Side chains at the interface of a minibinder and an SsgA family regulator

The target is an SsgA family sporulation and cell division regulator from Streptacidiphilus: METIERDLNASLVLPSGQLVPLEARLEYHELDPLGVRMDFRVGEGVCRWILSRDLLIEGLSRRAGAGDVKIWPLRRDGEQRLRILLVAPSGEALVDASAVEVTAFLDQTLDRVAKGQEVLEIDALIARILRRKARPM

The starting design is a minibinder of 81 residues: MSRRATYRVFVQEPDGRWIVYRFRDPEAAAALFAQYFFTSASGSGPFRVRRVRLLTADDLPRAPDLRRAARNARGVRDFNR

Backbone model:
Amino acid sequence: METIERDLNASLVLPSGQLVPLEARLEYHELDPLGVRMDFRVGEGVCRWILSRDLLIEGLSRRAGAGDVKIWPLRRDGEQRLRILLVAPSGEALVDASAVEVTAFLDQTLDRVAKGQEVLEIDALIARILRRKARPM
Amino acid sequence: MSRRATYRVFVQEPDGRWIVYRFRDPEAAAALFAQYFFTSASGSGPFRVRRVRLLTADDLPRAPDLRRAARNARGVRDFNR
Repeated sequence: METIERDLNASLVLPSGQLVPLEARLEYHELDPLGVRMDFRVGEGVCRWILSRDLLIEGLSRRAGAGDVKIWPLRRDGEQRLRILLVAPSGEALVDASAVEVTAFLDQTLDRVAKGQEVLEIDALIARILRRKARPM
Repeated sequence: MSRRATYRVFVQEPDGRWIVYRFRDPEAAAALFAQYFFTSASGSGPFRVRRVRLLTADDLPRAPDLRRAARNARGVRDFNR
């Protein structure tokens, strides 16, 4: 049971519109089947954001968002891009990423856990937690 | 050499006081902003702050809250060469 991982060509979008490369990585774990981990390497640390897989899928086609993450598609010079707005108490950051790379990653996750099957993976996790409490007691 | 925007990174420390960093280099401004933004969301380390904002100088007239922050800043650090 392996983690699905992909380095992501991402950039921070500056107020001027200029793009500055941002080291990012996507991860998917079938034990957390609703979420996609987006890790940013900043300085000597790694900072993790957890995004809804469904939100990413929707954001490839239309504006989607809830709470602290908004996602929408953007065409730039004939290339499909994905814009991801991250909102925190301290402020906001706008990230630009390759739609092709995000799509390829999401396709891998869907091969592992199909859309609509995420509930069964969550139920399996809960059952394992409850079995662990009953056994090791 | 093309004309470049000057960037300002506004940082509000946990005590509420502001520091303003000024850059011509977009990559340096982005690096500092990213360091504060992403690590403050994690809640640890020396870059723990209440707020961090990145603007160009051209955007500042449209940000009255940050104009006030600049007047109240405890320091301005200039990295324009």

The site is a largely hydrophobic surface of strands, including target Leu12, Phe40, Val42, Trp49, Leu86 and Ala93, with loops around target Pro15 and Ser90. The binder lays its first helix across these strands, while its own strands meet the loops. Residues below belong to the binder unless assigned to the target. Every structure and outcome here is computed, and none has been measured.

Each design is compared with the baseline, the best design so far, beginning with the starting sequence.

Problem. What happens with P26A and Q35E in the first helix and A57P in a loop?

Solution. The design ranks about the same, and the baseline stays. Pro26 rested against target Gln18 and Gln35 against target Val42, whereas their replacements only graze them. Tyr7 also loses its contacts, and position 57 remains off the interface. The lost contacts appear dispensable, at least in this combination.

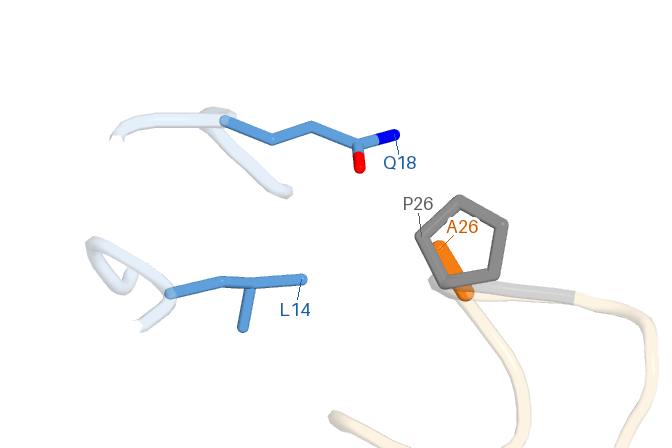
P26A beside target Leu14 and Gln18, with the old side chain gray, the new one orange and target residues blue. These views use one predicted model apiece and draw its polar contacts as dashes; the discussion ignores those that don't recur across predictions.

Problem. How do the strand substitutions Y7F and R50K fare with D59Q in a loop?

Solution. They rank better and enter the baseline. Without a hydroxyl, Phe7 gives up the hydrogen bond to target Ser16 but still lies against it and target Leu14. Gln59 gains a hydrogen bond to the backbone of target Pro15, Ala30 now meets target Leu14, and Lys50 stays peripheral. A closer fit along this edge may explain the gain, though no single substitution can claim it.

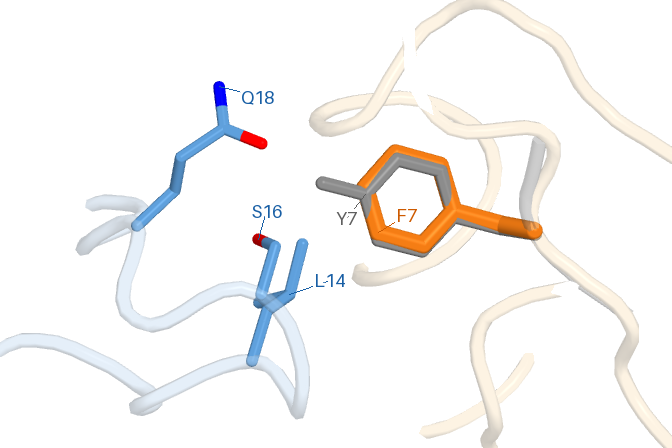
Y7F with target Leu14, Ser16 and Gln18.

Problem. Suppose the first helix takes F37N and a loop takes V49Q. What follows?

Solution. The design ranks far worse, with no reliable placement on the target. Phe37 lay among target Trp49, Leu86, Ala88 and Gly91 through Ala93, while Val49 only brushed target Ser90. A small, polar asparagine probably covers that hydrophobic patch poorly.

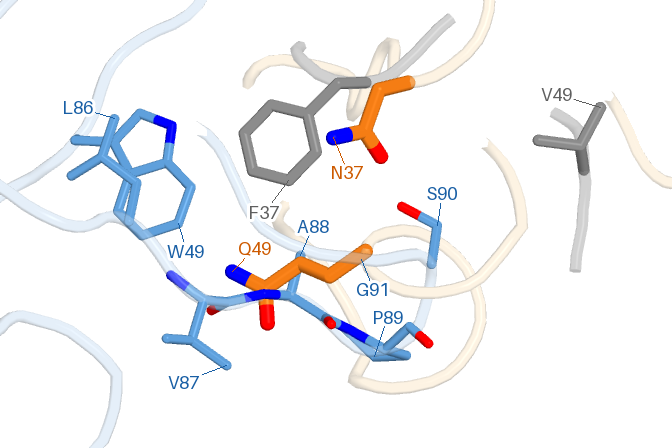
F37N and V49Q laid onto the baseline pose, with target Trp49 and Leu86 through Gly91.

Problem. What about A34L, F37W and S42L, all in the first helix?

Solution. This design ranks far worse. Trp37 keeps most of the old ring's neighbors and hydrogen bonds to the backbone of target Gly91, Leu34 reaches target Leu12, Leu22 and Val42, and Leu42 stays marginal. Yet Ala30, Gln35 and Phe38 each lose some contact, suggesting that the added bulk disturbs how the helix sits.

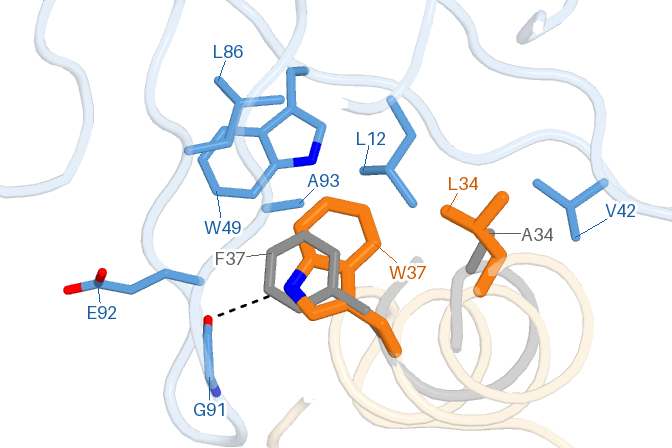
F37W and A34L among target Leu12, Val42, Trp49, Leu86 and Gly91.

Problem. Where do T39Q in the first helix, V49A in a loop and L66F in the second helix leave the design?

Solution. It ranks better, and all three are carried forward. Thr39 only skimmed target Cys47, but the longer glutamine hydrogen bonds to the backbone of target Val42. Ala49 remains marginal, Phe66 is off the interface, and Gln59 loses its hydrogen bond. The new bond is a plausible cause, although it is not tested alone.

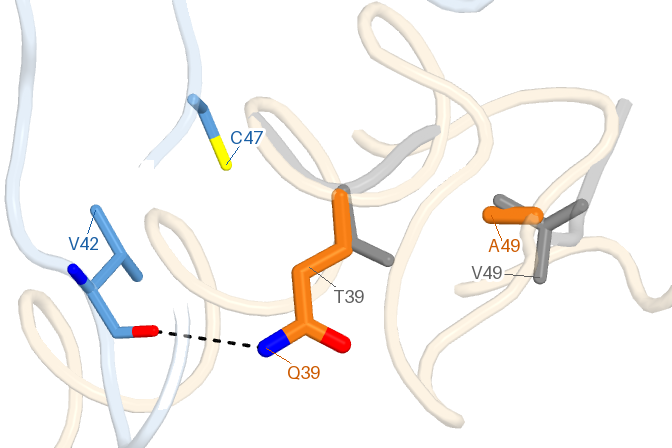
T39Q and V49A, shown with target Val42 and Cys47.

Problem. What comes of two serines, Q39S in the first helix and T56S in the third strand?

Solution. The pair ranks worse. Ser39 loses the bond to target Val42, presumably for lack of reach. Thr56 sat against target Pro15 and Ser16, while serine, a methyl group smaller, only grazes the proline. Either loss could matter.

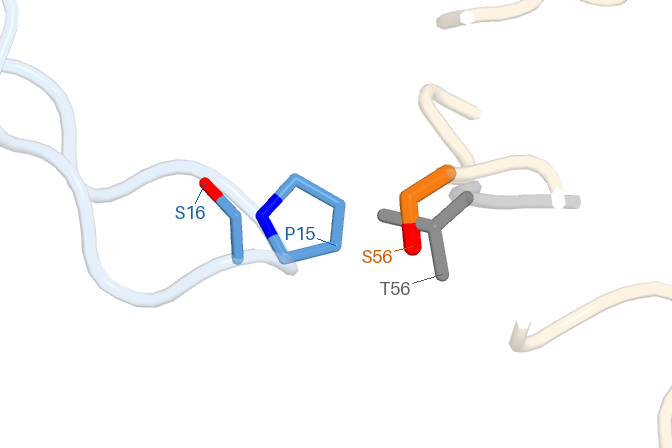
T56S beside target Pro15 and Ser16.

Problem. How does the first helix respond to F33Y, A34K and Q35F?

Solution. The result ranks far worse. Tyr33 trades hydrophobic contact with target Leu12 and Ala93 for a hydrogen bond to the backbone of target Glu92. Lys34 brings a charge near target Leu12, Leu22 and Val42. Phe35 meets target Val42 and Gly43, but the Gln39 bond disappears. Polar groups may cost more to strip of water here than they repay.

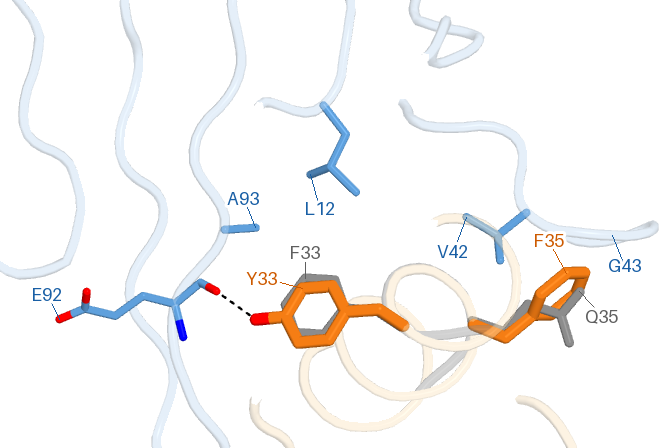
F33Y and Q35F with target Leu12, Val42, Gly43, Glu92 and Ala93.

Problem. What if A34F and F37L move a phenylalanine one helical turn earlier?

Solution. The design ranks far worse. Phe34 gains hydrophobic neighbors that alanine hardly reached, but Leu37 loses target Trp49, Leu86 and Ala88, and Phe38 loses target Leu22 and Val42. A ring at position 34 apparently cannot stand in for one at 37.

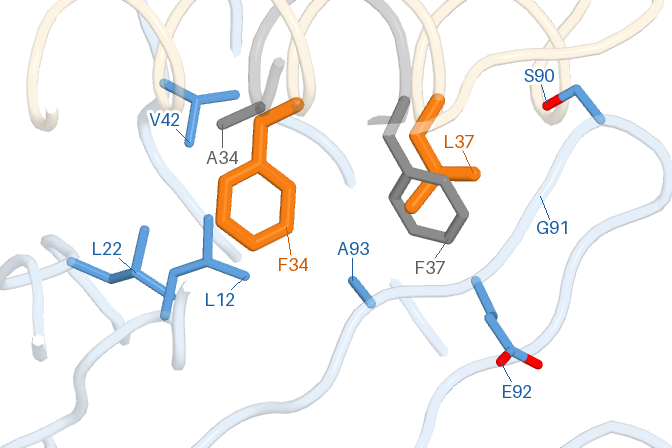
F37L and A34F with target Leu12, Leu22, Val42 and Ser90 through Ala93.

Problem. Consider F37H with R51K and L54F in the third strand. How does it compare?

Solution. It ranks far worse. His37 retains only target Glu92 and Ala93, and Phe7 loses its contacts. Gains along the edge, including a Lys51 hydrogen bond to the backbone of target Pro89 and Phe54 reaching target Leu14, do not compensate. Histidine is aromatic, but probably too small and polar for this patch.

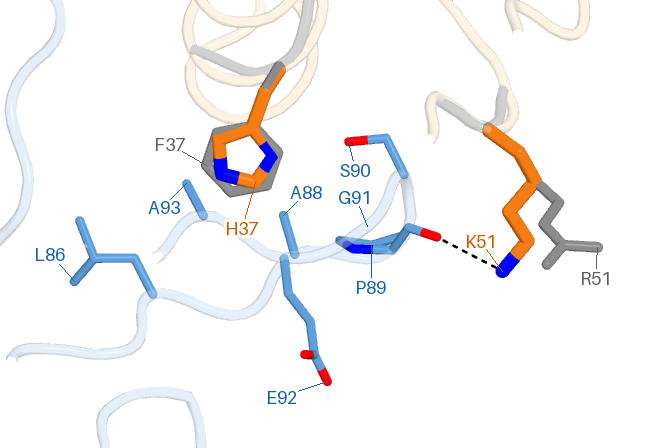
F37H and R51K with target Leu86 and Ala88 through Ala93.

Problem. What is the effect of F38M in the first helix, A49V in a loop and R51E in the third strand?

Solution. Together they rank worse. Met38 keeps target Phe40, Val42 and Cys47 but lets go of target Leu22, Trp49 and Leu86, and the Gln39 bond is lost too. Positions 49 and 51 still just brush target Ser90. A flexible methionine seems to fill this space less fully than a broad ring.

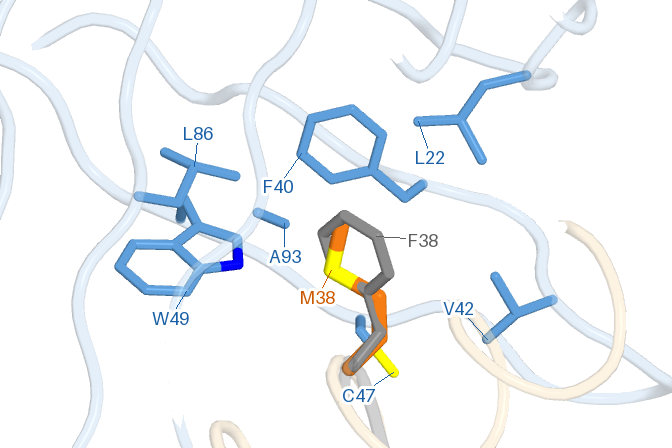
F38M among target Leu22, Phe40, Val42, Cys47, Trp49 and Leu86.

Problem. How do E27L and A41V in the first helix fare alongside A49S?

Solution. The ranking is essentially unchanged, so none is kept. Leu27 touches target Val20 as glutamate did, and Ser49 stays marginal. Val41 settles against target Cys47 and Trp49 while Phe38 loses that tryptophan, so gain and loss may cancel.

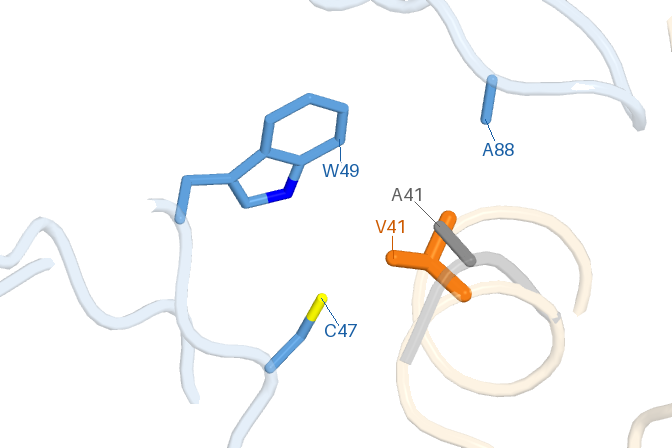
A41V beside target Cys47, Trp49 and Ala88.

Problem. What happens when F37K joins K50N and R51Q in the third strand?

Solution. The design ranks far worse, and its position on the target is uncertain. Lys50 and Arg51 had only glancing contacts, so the likelier cause is a charged lysine replacing the ring beside target Trp49 and Leu86.

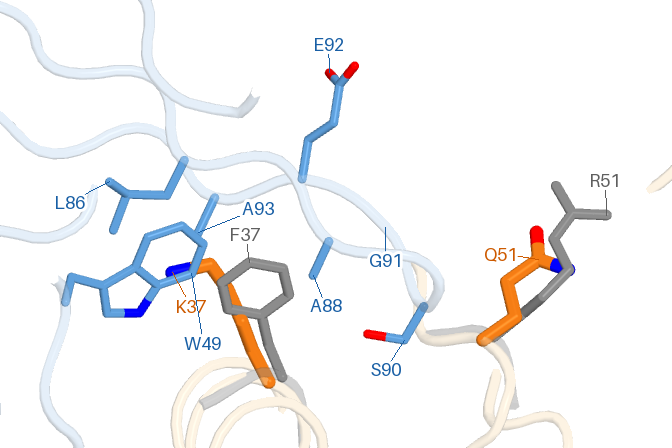
F37K and R51Q laid onto the baseline pose, with target Trp49, Leu86, Ala88 and Ser90.

Problem. Take S40A in the first helix, A49R in a loop and L55R in the third strand. Where does this land?

Solution. It ranks far worse. All three positions had only faint contact, and Arg49 now has none that persists. Ala30 loses target Leu14 and Ser42 loses target Cys47, while Gln39 and Arg51 gain contacts. These modest shifts do not explain so large a drop.

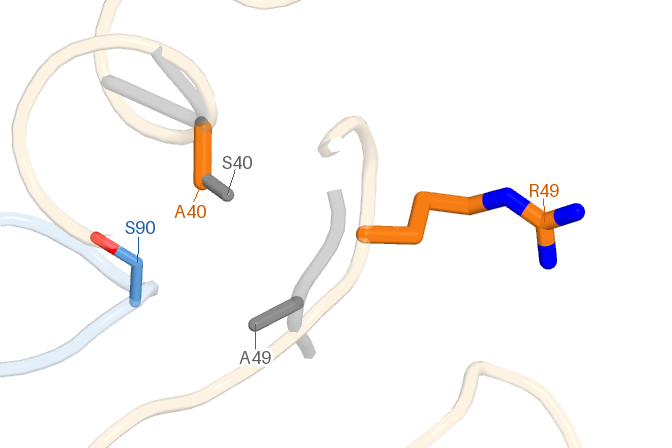
S40A and A49R with target Ser90.

Problem. What do P26S, A34D and F38S do in the first helix?

Solution. They rank far worse, yielding no dependable model of the complex. Pro26 had touched target Gln18. Serine at 38 removes the ring that lay among target Phe40, Trp49 and their neighbors, and aspartate puts a charge where Ala34 bordered target Val42. Both of these are likely poor matches for a nonpolar surface.

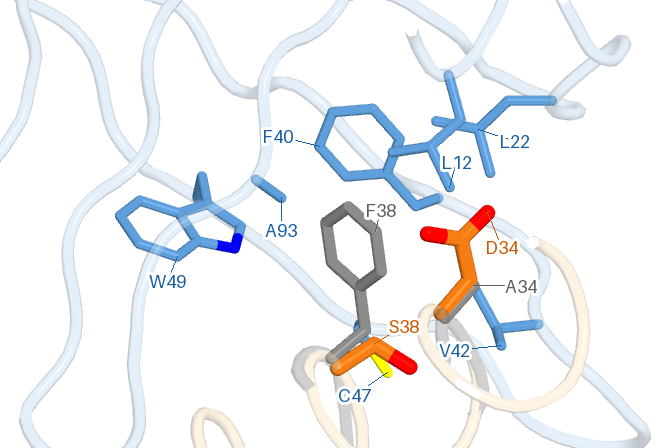
F38S and A34D laid onto the baseline pose, with target Leu12, Leu22, Phe40, Val42 and Trp49.

Problem. What if the helix phenylalanines change together, as F33V, F37S and F38Y?

Solution. This design ranks far worse and cannot be placed with confidence. Val33 and Ser37 remove rings that flanked target Ala93, while Tyr38 adds a hydroxyl where the neighbors were hydrophobic. Lost nonpolar coverage is a reasonable explanation, but the effects cannot be separated.

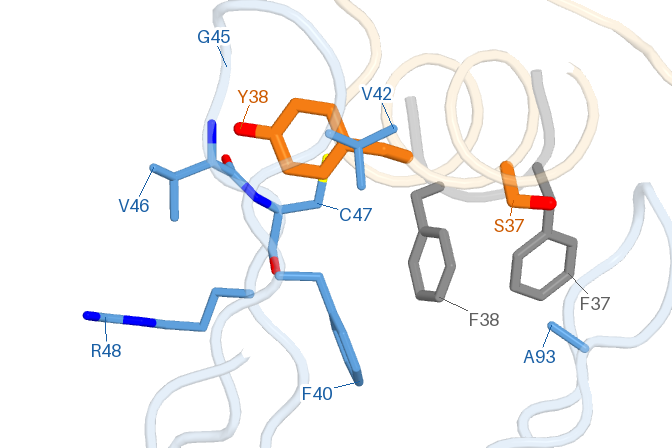
F38Y and F37S laid onto the baseline pose, with target Phe40, Val42, Cys47 and Ala93.

Problem. How about D65E in the second helix and F79M in a loop?

Solution. The design ranks better and becomes the baseline. Neither position has lasting contact with the target before or after, so the contacts offer no explanation.

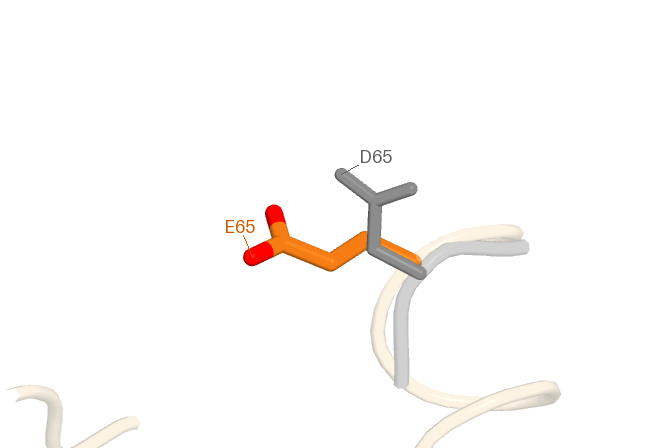
D65E, with no target residue close enough to draw.

Problem. What follows from A5R in a loop, with I19V and G75A in strands?

Solution. It ranks about level with the baseline, which is retained. Old and new side chains alike stay off the interface, consistent with the lack of change.

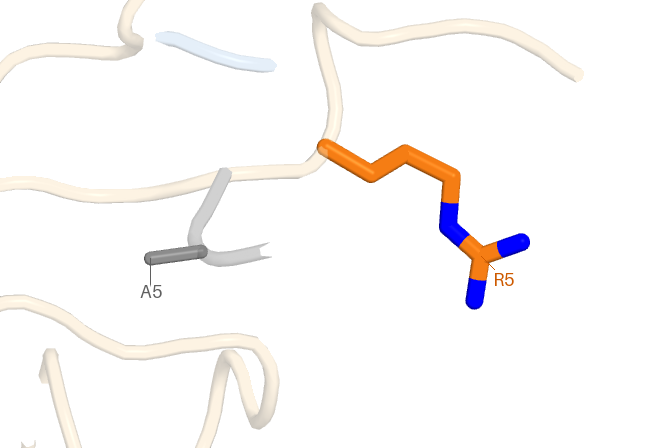
A5R, with the old binder laid onto the new pose and no target residue close enough to draw.

Problem. How do A30L and F33T in the first helix fare with L54R in the third strand?

Solution. The combination ranks far worse, and no trustworthy arrangement emerges. Ala30 had fitted against target Leu14 and Val20, Phe33 against target Leu12 and Ala93, and Leu54 against target Pro15. Crowding at 30, a lost ring at 33 and a new charge at 54 could each contribute.

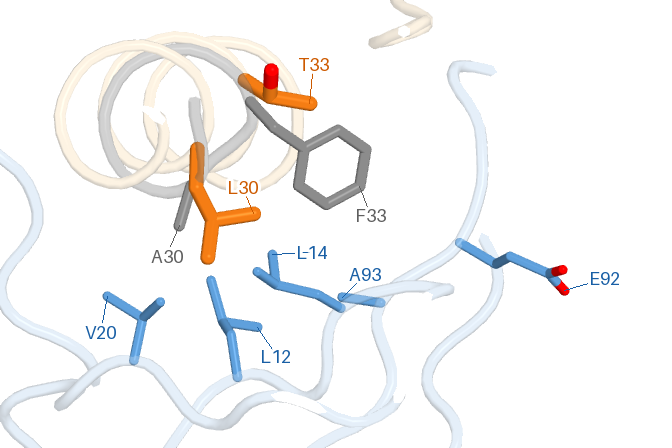
A30L and F33T with target Leu12, Leu14, Val20, Glu92 and Ala93.

The best design overall carries Y7F, T39Q, V49A, R50K, D59Q, D65E, L66F and F79M. It ranks far better than the start, and its interface is predicted with confidence.

Its sequence is: MSRRATFRVFVQEPDGRWIVYRFRDPEAAAALFAQYFFQSASGSGPFRAKRVRLLTADQLPRAPEFRRAARNARGVRDMNR

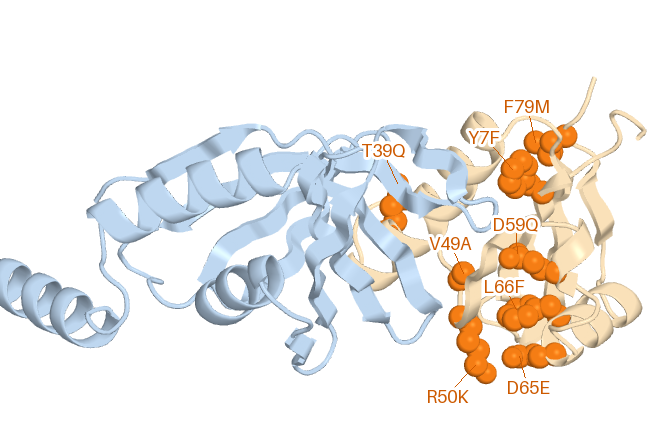
The whole final complex, with the target pale blue, the binder pale orange and side chains that differ from the start as orange spheres.

What, then, does this target want? The predictions favor a helix presenting phenylalanines to its hydrophobic strands: Phe33 at target Leu12 and Ala93, Phe37 at target Trp49, Leu86 and Ala88, and Phe38 around target Phe40, Val42 and Cys47. Every design replacing one of them ranks worse or far worse, though always with other substitutions present. At position 37 this holds even for leucine and tryptophan, suggesting that shape matters along with hydrophobicity.

Around those rings, the predictions favor small alanines at 30 and 34 and a glutamine at 39 long enough to reach the backbone of target Val42. At the edges, the favored design sets Phe7, Leu54 and Thr56 against the target's Leu14 to Ser16 stretch, and Val52 forms a backbone hydrogen bond with target Ser90.

The predictions disfavor designs that put charged or polar groups in place of the rings, or add bulk or charge at position 34. Extra contacts alone are a poor guide, since several designs gain them, lose others along the helix, and rank far worse.